# Mutating a nanobody against a Deinococcus PqqD family protein

The target is a PqqD family protein from Deinococcus, possibly one domain of it, and the binder is a nanobody. The structures and binding effects described here are all computed, not measured.

Target sequence: MNQKYEVNPDVLVTDLDDELALLDPHTSRMYTLNAVGRAIWQALRVGGKREDQLVQVVTQEFDVAASQAQADIRTLLGDLDREGLVRRV

Starting nanobody: QVQLVESGGGSVQAGGSLRLSCVASGDTFSIYAMGWFRQAPGKEREGVAALSTRSGTAYYADSVKGRFTVSLDNAKNTVYLQMNSLKPEDTALYYCAAKGSGFLVRLFDDSYDYWGQGTQVTVSA

The two are predicted to dock like this:
Amino acid sequence: MNQKYEVNPDVLVTDLDDELALLDPHTSRMYTLNAVGRAIWQALRVGGKREDQLVQVVTQEFDVAASQAQADIRTLLGDLDREGLVRRV
Amino acid sequence: QVQLVESGGGSVQAGGSLRLSCVASGDTFSIYAMGWFRQAPGKEREGVAALSTRSGTAYYADSVKGRFTVSLDNAKNTVYLQMNSLKPEDTALYYCAAKGSGFLVRLFDDSYDYWGQGTQVTVSA
Repeated sequence: MNQKYEVNPDVLVTDLDDELALLDPHTSRMYTLNAVGRAIWQALRVGGKREDQLVQVVTQEFDVAASQAQADIRTLLGDLDREGLVRRV
Repeated sequence: QVQLVESGGGSVQAGGSLRLSCVASGDTFSIYAMGWFRQAPGKEREGVAALSTRSGTAYYADSVKGRFTVSLDNAKNTVYLQMNSLKPEDTALYYCAAKGSGFLVRLFDDSYDYWGQGTQVTVSA
């Protein structure tokens, strides 16, 4: 059974070309997500997603092997969860 | 596998200007964010300015908005910090930093992967 994640709805988002700027209003911390991270965030924004669903999103949009996409997504979700930018559901 | 070298520091009177340079070398193609940090004696290192290398979008700490400008010369792999209207409280060791791993950057935090040695800026009253 795979864990699902969804974005923290309190995070303020500015869409900047091939990246996102994020602001957590509770901590006042600012972040950027690069092009791959932006695609993952946008997918999570639609609704809760598992890692395998996000792998499909990344491999359809970017020229990357599925195994590499899975490793990158796992790392990114860990970072986002640690920062409170996503929630486990 | 990325080396960062700062230059352009020095001494200047209040109200003056300096331009810092940071040259990146090595495996620079993966760098997607660069930033300037500073550390005054007895204080913690703080973020000053940051720049996306993809979009060129720049971000500034409130204390330097309108006075400092960050820019990128992609052909030279060099980021600049133009510092105008300098104040004594801008006195610090200034560091260049770069992010090349992962997909998320906390802009004004020590989460960057690569750091330069620093260049001293001293602003006298």

Residues are numbered sequentially along each chain, not by an antibody scheme.

In the starting model, the nanobody's CDR3 runs along a target strand and into the following loop, with residues 107, 105 and 103 making backbone hydrogen bonds to the target's Met30, Thr32 and Asn34. Its side chains reach across to helical residues, including the target's Leu76, Leu80 and Glu83. In CDR2, Ser52, Ser55 and Tyr59 hydrogen bond to Glu19 in a target loop, while Tyr32 of CDR1 rests against the target's Asn34. Each mutant is built on, and compared with, the best design so far, called the baseline. All mutations are in the nanobody.

Mutant 1 combines Ser55Asp, Tyr59Leu and Phe103Leu. Ser55 and Tyr59 hydrogen bond to the target's Glu19, and Phe103 lies against its Asn34, Val36, Asp72 and Leu76. Predicted binding is much weaker, and no reliable pose emerges. Blame cannot be assigned, but replacing one hydrogen bond donor with an acid and another with a hydrocarbon probably leaves the glutamate poorly partnered.

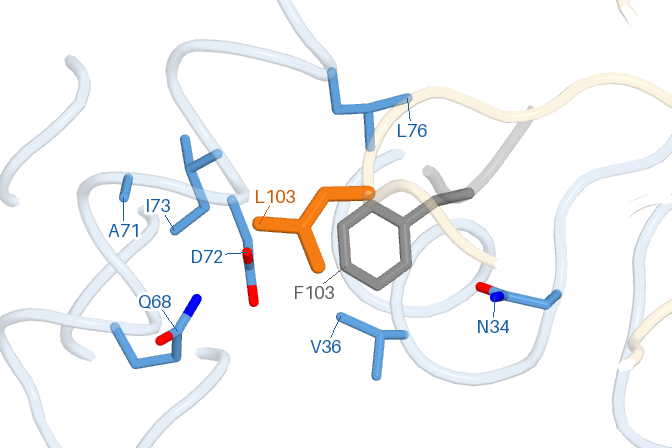
Phe103Leu laid onto the baseline pose near the target's Asn34, Val36, Asp72 and Leu76, with the old side chain gray, the new one orange and target residues blue. In every panel, a dashed line is a polar contact in that particular model; some don't hold up in repeat predictions, and the text doesn't count them.

Mutant 2 carries Val105Met in CDR3, where the valine pairs with the target's Thr32 through its backbone. This mutation is expected to hurt, and the binder's placement becomes uncertain. Methionine could form the same bond, so the contacts do not explain the loss. Valine's preference for an extended backbone may help the pairing.

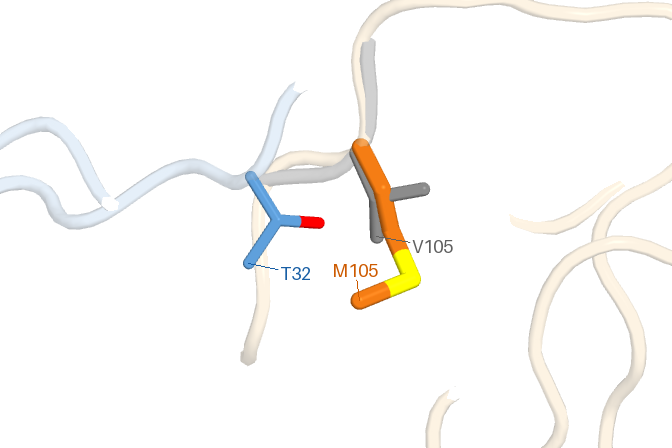
Val105Met beside the target's Thr32.

Mutant 3 has Ser52Tyr, Ser55Lys and Phe103Trp. Both serines hydrogen bond to the target's Glu19, and Phe103 covers the patch between its Asn34 and Leu76. The predicted effect is strongly negative, with no dependable model of the complex. Lysine complements glutamate in charge, but all three side chains grow, so crowding is a plausible cause.

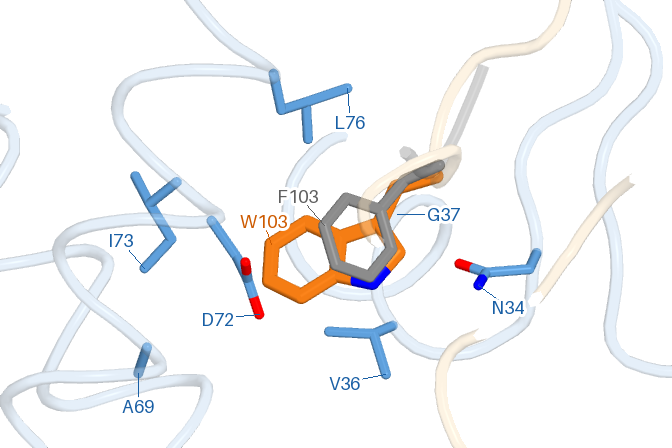
Phe103Trp near the target's Asn34, Val36, Asp72 and Leu76.

Mutant 4 pairs Gly102Ser with Phe103Pro. Gly102 only grazes the target's Asn34, whereas Phe103 bonds to its backbone and packs broadly nearby. Predicted binding is stronger, and this becomes the baseline. Ser102 still only grazes Asn34. Pro103 keeps the backbone bond and the Leu76 contact but gives up the other packing, and the nanobody's Phe108 now meets the target's Met30. Both mutations restrict backbone motion, so they may help hold CDR3 in its binding shape.

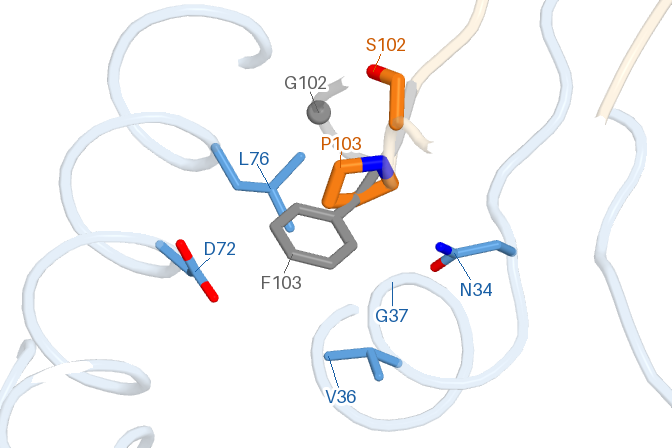
Gly102Ser and Phe103Pro near the target's Asn34, Val36, Asp72 and Leu76.

Mutant 5 brings together Ser55Gly, Tyr59Ile and Leu104Ile. In this baseline, Ser55 bonds to the target's Glu19, Tyr59 lies on its Ala21 and Thr32, and Leu104 nestles among its Tyr31, Leu33, Asp79, Leu80 and Leu85. The mutant is expected to be a far weaker binder and has no trustworthy pose. The lost hydroxyl, the lost ring or a differently branched side chain in that largely hydrophobic pocket could each be responsible.

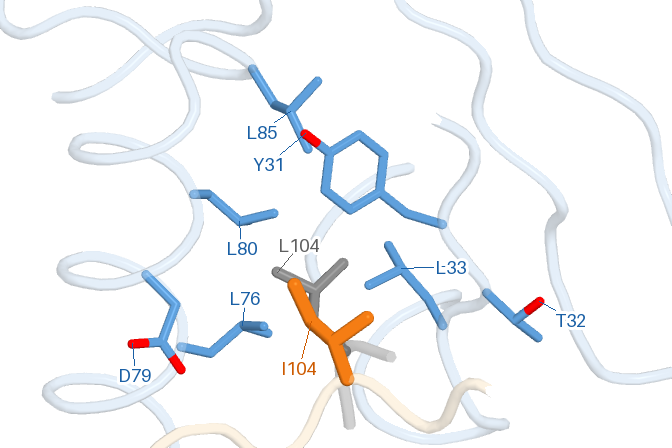
Leu104Ile among the target's Tyr31, Leu33, Asp79, Leu80 and Leu85.

Mutant 6 alters CDR3 with Pro103Ala, Leu107Phe and Phe108Leu. Pro103 touches the target's Leu76, Leu107 packs against its Met30 and Thr32, and Phe108 also touches Met30. The set is predicted to impair binding severely, leaving the pose unresolved. It may loosen the loop or spoil the fit around Met30, though this mutant cannot tell those apart.

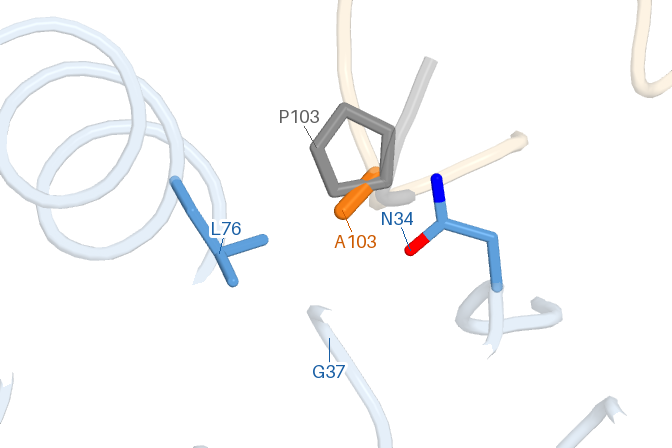
Pro103Ala near the target's Asn34, Gly37 and Leu76.

Mutant 7 consists of Thr57Pro and Arg106Glu. Thr57 in CDR2 rests on the target's Leu16. Arg106 lies along the target's Tyr31 and like-charged Arg29 and forms a salt bridge with Glu83. Predicted binding is far weaker, with no convincing pose. A glutamate might suit Arg29, but it would probably repel Glu83, and proline could also distort CDR2.

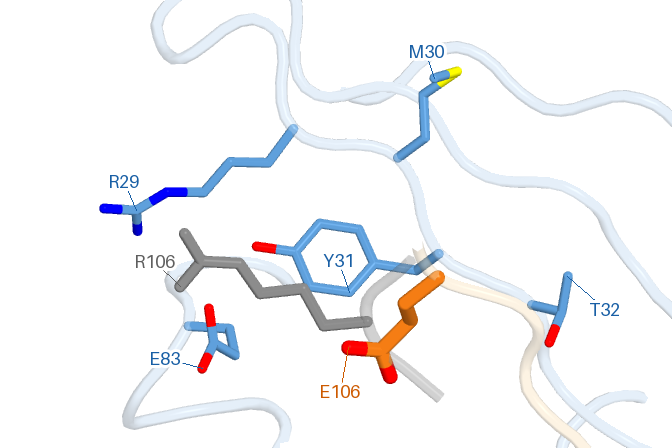
Arg106Glu laid onto the baseline pose near the target's Arg29, Tyr31 and Glu83.

Mutant 8 carries Thr57Val and Pro103Leu, at positions touching the target's Leu16 and Leu76, respectively. Predicted binding is essentially unchanged, so the baseline stays. Val57 retains the Leu16 contact. Leu103 keeps the backbone bond and spreads over the target's Asn34, Val36, Gly37, Asp72 and Leu76. More contact need not mean more affinity, and here the extra packing may simply offset the loss of proline's rigidity.

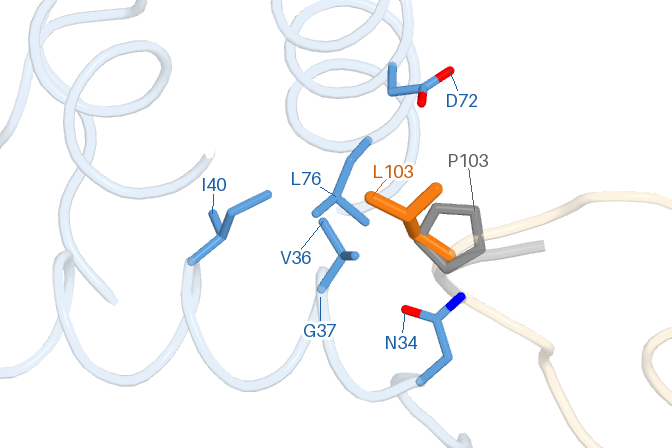
Pro103Leu near the target's Asn34, Val36, Gly37, Asp72 and Leu76.

Mutant 9 makes the CDR1 change Phe29Ser, at a residue with no lasting target contact. It is expected to be a weaker binder. Ser29 makes no steady contact either, so the interface offers no explanation. Phenylalanine here often packs into a nanobody's own fold, and it may support the binding loops.

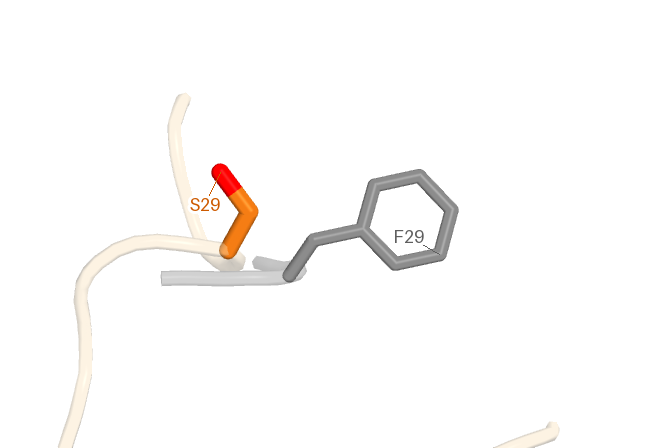
Phe29Ser, with no target residue close enough to be drawn.

Mutant 10 is Phe108Gly, which removes the ring lying against the target's Met30. The predicted effect is large and negative, and the complex cannot be placed reliably. Aromatic rings pack well on methionine, so the likely cost is that hydrophobic contact, perhaps along with support for CDR3 itself.

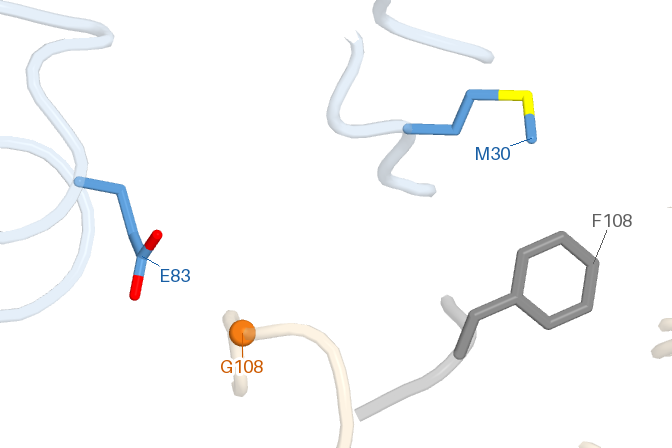
Phe108Gly laid onto the baseline pose near the target's Met30 and Glu83.

Mutant 11 introduces Ser52Asp where the serine hydrogen bonds to the target's Glu19. This is expected to hurt badly, and no clear pose is found. The likeliest reason is repulsion, since aspartate would put a negative charge right beside the glutamate.

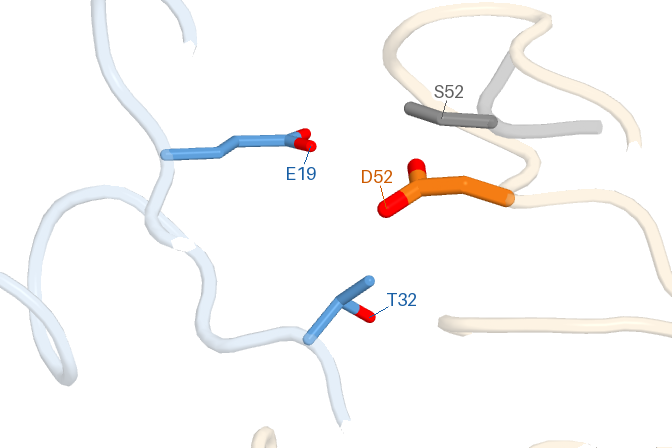
Ser52Asp near the target's Glu19 and Thr32.

Mutant 12 carries Leu107Phe alone. The leucine bonds to the backbone of the target's Met30 and packs against Met30 and Thr32. Predicted binding is much weaker, without a credible pose. A rigid, wider ring probably fits poorly against the strand, and this mutation could by itself account for mutant 6.

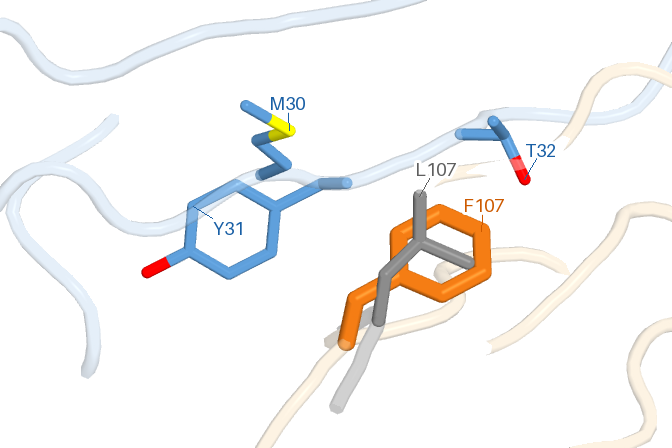
Leu107Phe beside the target's Met30, Tyr31 and Thr32.

Mutant 13 combines Ser52Asn, Ser102Ala and Pro103Phe. Ser52 bonds to the target's Glu19, Ser102 brushes its Asn34, and Pro103 bonds to Asn34 and touches Leu76. The predicted effect is about neutral, and the baseline is retained. Asn52 both bonds to and packs against Glu19, though Ser55 loses its packing there. Ala102 makes a backbone hydrogen bond to Asn34, and Phe103 regains its original contacts. Asparagine is about the size of aspartate, which supports charge as the problem in mutant 11.

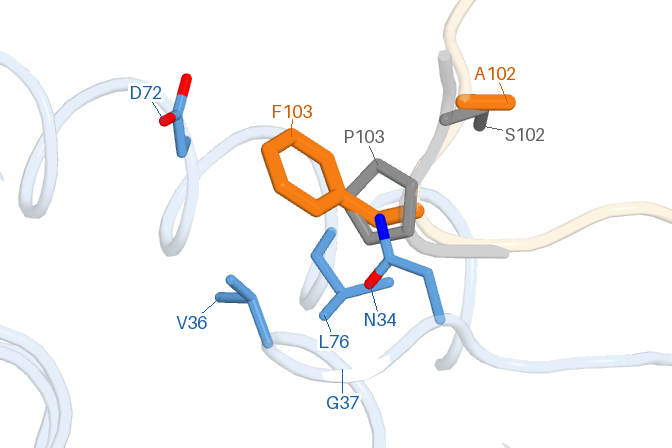
Ser102Ala and Pro103Phe near the target's Asn34, Val36, Asp72 and Leu76.

Mutant 14 has Ser52His, Thr57Phe and Leu104Thr. The old residues meet the target's Glu19, its Leu16 and the pocket around its Leu33 and Leu80, respectively. Together the mutations are predicted to impair binding greatly, and the pose is uncertain. Threonine is probably too short and polar for the pocket, but two new rings could also crowd CDR2.

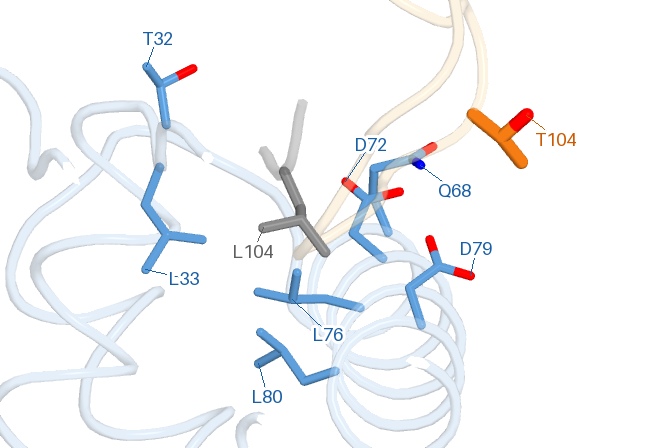
Leu104Thr laid onto the baseline pose near the target's Leu33, Leu76, Asp79 and Leu80.

Mutant 15 pairs Pro103Phe with Arg106Tyr. Pro103 touches the target's Leu76, and Arg106 forms the salt bridge to its Glu83. A much weaker binder is expected, and modelling settles on no firm pose. Because Phe103 is accommodated in the starting design and mutant 13, suspicion falls on Tyr106, which cannot supply the positive charge.

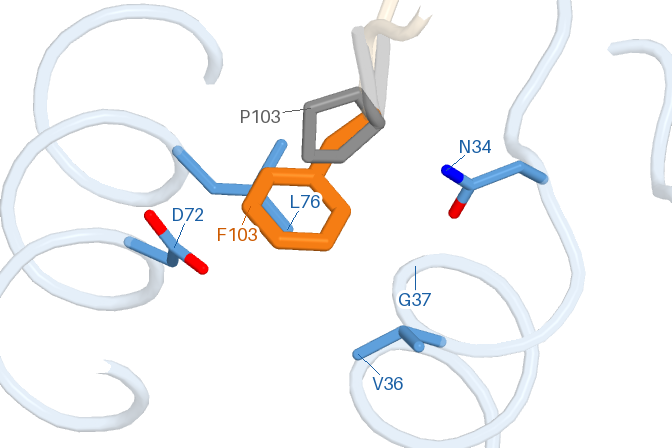
Pro103Phe near the target's Asn34, Val36, Asp72 and Leu76.

Mutant 16 is Ser101Asn, at a CDR3 position with no steady target contact. The mutation is predicted to improve binding and is carried into the baseline. Asn101 hydrogen bonds to the target's Asn34, and the nanobody's Ser55 picks up a contact with the target's Leu16. The longer amide side chain probably reaches a partner that serine cannot.

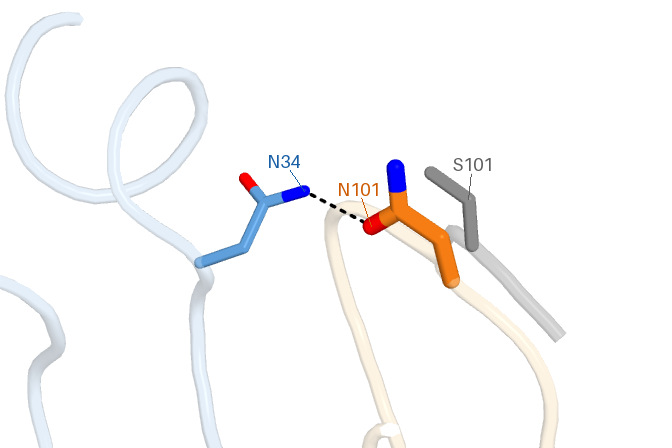
Ser101Asn beside the target's Asn34.

Mutant 17 places Phe108Asp at the contact with the target's Met30. Predicted binding is far weaker, and no pose can be trusted. A charged group is a poor partner for methionine, and together with mutant 10 this suggests that the position needs hydrophobic bulk.

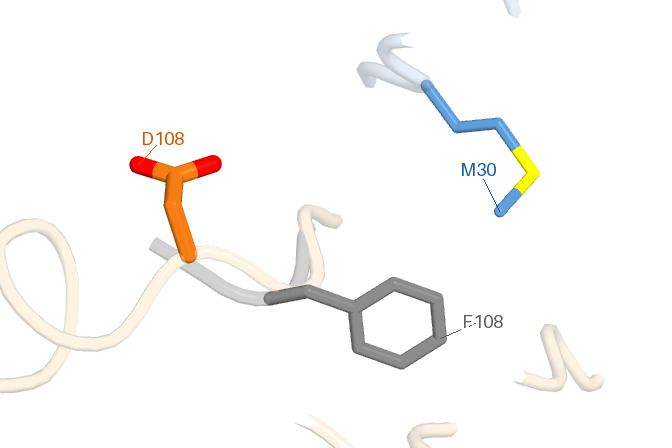
Phe108Asp laid onto the baseline pose near the target's Met30.

Mutant 18 combines Ser52Val, Thr57Asn and Asp109Ser. Ser52 bonds to the target's Glu19, Thr57 rests on its Leu16, and Asp109 in CDR3 has no persistent target contact. This set is expected to help greatly and becomes the baseline. Val52 packs against Glu19, while Asn57 hydrogen bonds to it and touches both it and Leu16. The nanobody's Tyr59 replaces Ser55 against Leu16, and its Tyr32 gains a hydrogen bond to the target's Thr32 and packing on Asn34. CDR2 may fit better with the donor moved from position 52 to 57. Ser109 still makes no steady contact, but removing an acid could help near this acidic target, so no single mutation earns the credit.

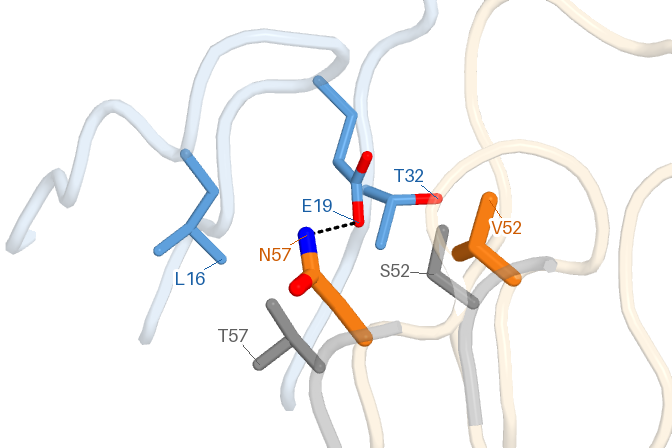
Ser52Val and Thr57Asn near the target's Leu16, Glu19 and Thr32.

Mutant 19 has Val105Tyr and Arg106His. Val105 pairs with the backbone of the target's Thr32, and Arg106 bridges to its Glu83. The predicted effect is strongly negative. Tyr105 keeps the backbone bond and His106 still lies on the target's Arg29 and Tyr31, but the salt bridge is gone. Histidine is shorter and mostly uncharged, which likely matters, although replacing Val105 may contribute too, as mutant 2 suggests.

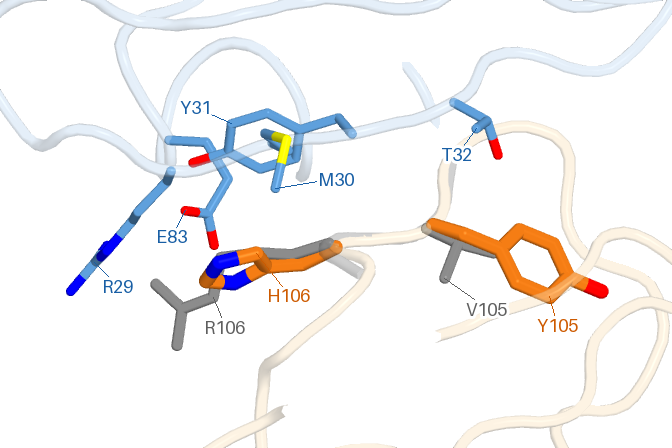
Val105Tyr and Arg106His near the target's Arg29, Tyr31, Thr32 and Glu83.

The best design overall is mutant 18, which carries Ser52Val, Thr57Asn, Ser101Asn, Gly102Ser, Phe103Pro and Asp109Ser. Its interface is modelled with confidence, and its predicted binding is much stronger than that of the starting design.

Final nanobody: QVQLVESGGGSVQAGGSLRLSCVASGDTFSIYAMGWFRQAPGKEREGVAALVTRSGNAYYADSVKGRFTVSLDNAKNTVYLQMNSLKPEDTALYYCAAKGNSPLVRLFSDSYDYWGQGTQVTVSA

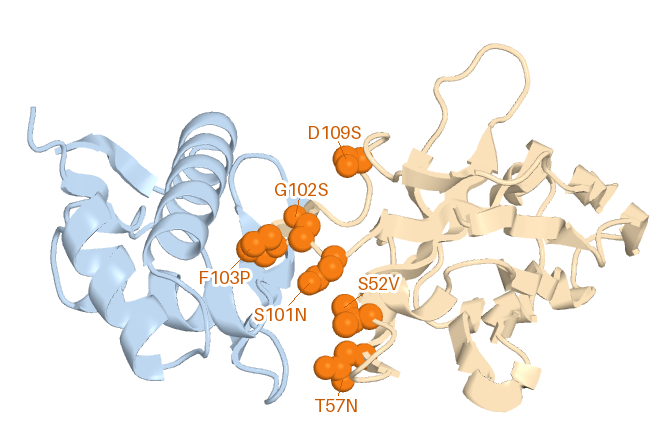
The final complex, with the target pale blue, the nanobody pale orange and the side chains that differ from the start shown as orange spheres.

For this target, the predictions favor a CDR3 that pairs with the backbone of Met30, Thr32 and Asn34. On the nanobody, they favor valine at 105, leucine at 107 and phenylalanine at 108, with an asparagine at 101 to reach the target's Asn34. Leu104 fills the hydrophobic pocket and Arg106 pairs with the target's Glu83. Both appear worth keeping, although they were only ever changed alongside other residues. Position 103 is more permissive, accommodating proline, leucine or phenylalanine.

Around the target's Glu19, the predictions favor neutral hydrogen bond donors, supplied by the nanobody's Ser55, Asn57 and Tyr59, with a compact, uncharged residue at 52. They disfavor an acid beside Glu19, methionine at 105, phenylalanine at 107, glycine or aspartate at 108, and replacing Phe29 with serine, even though that residue lies outside the interface.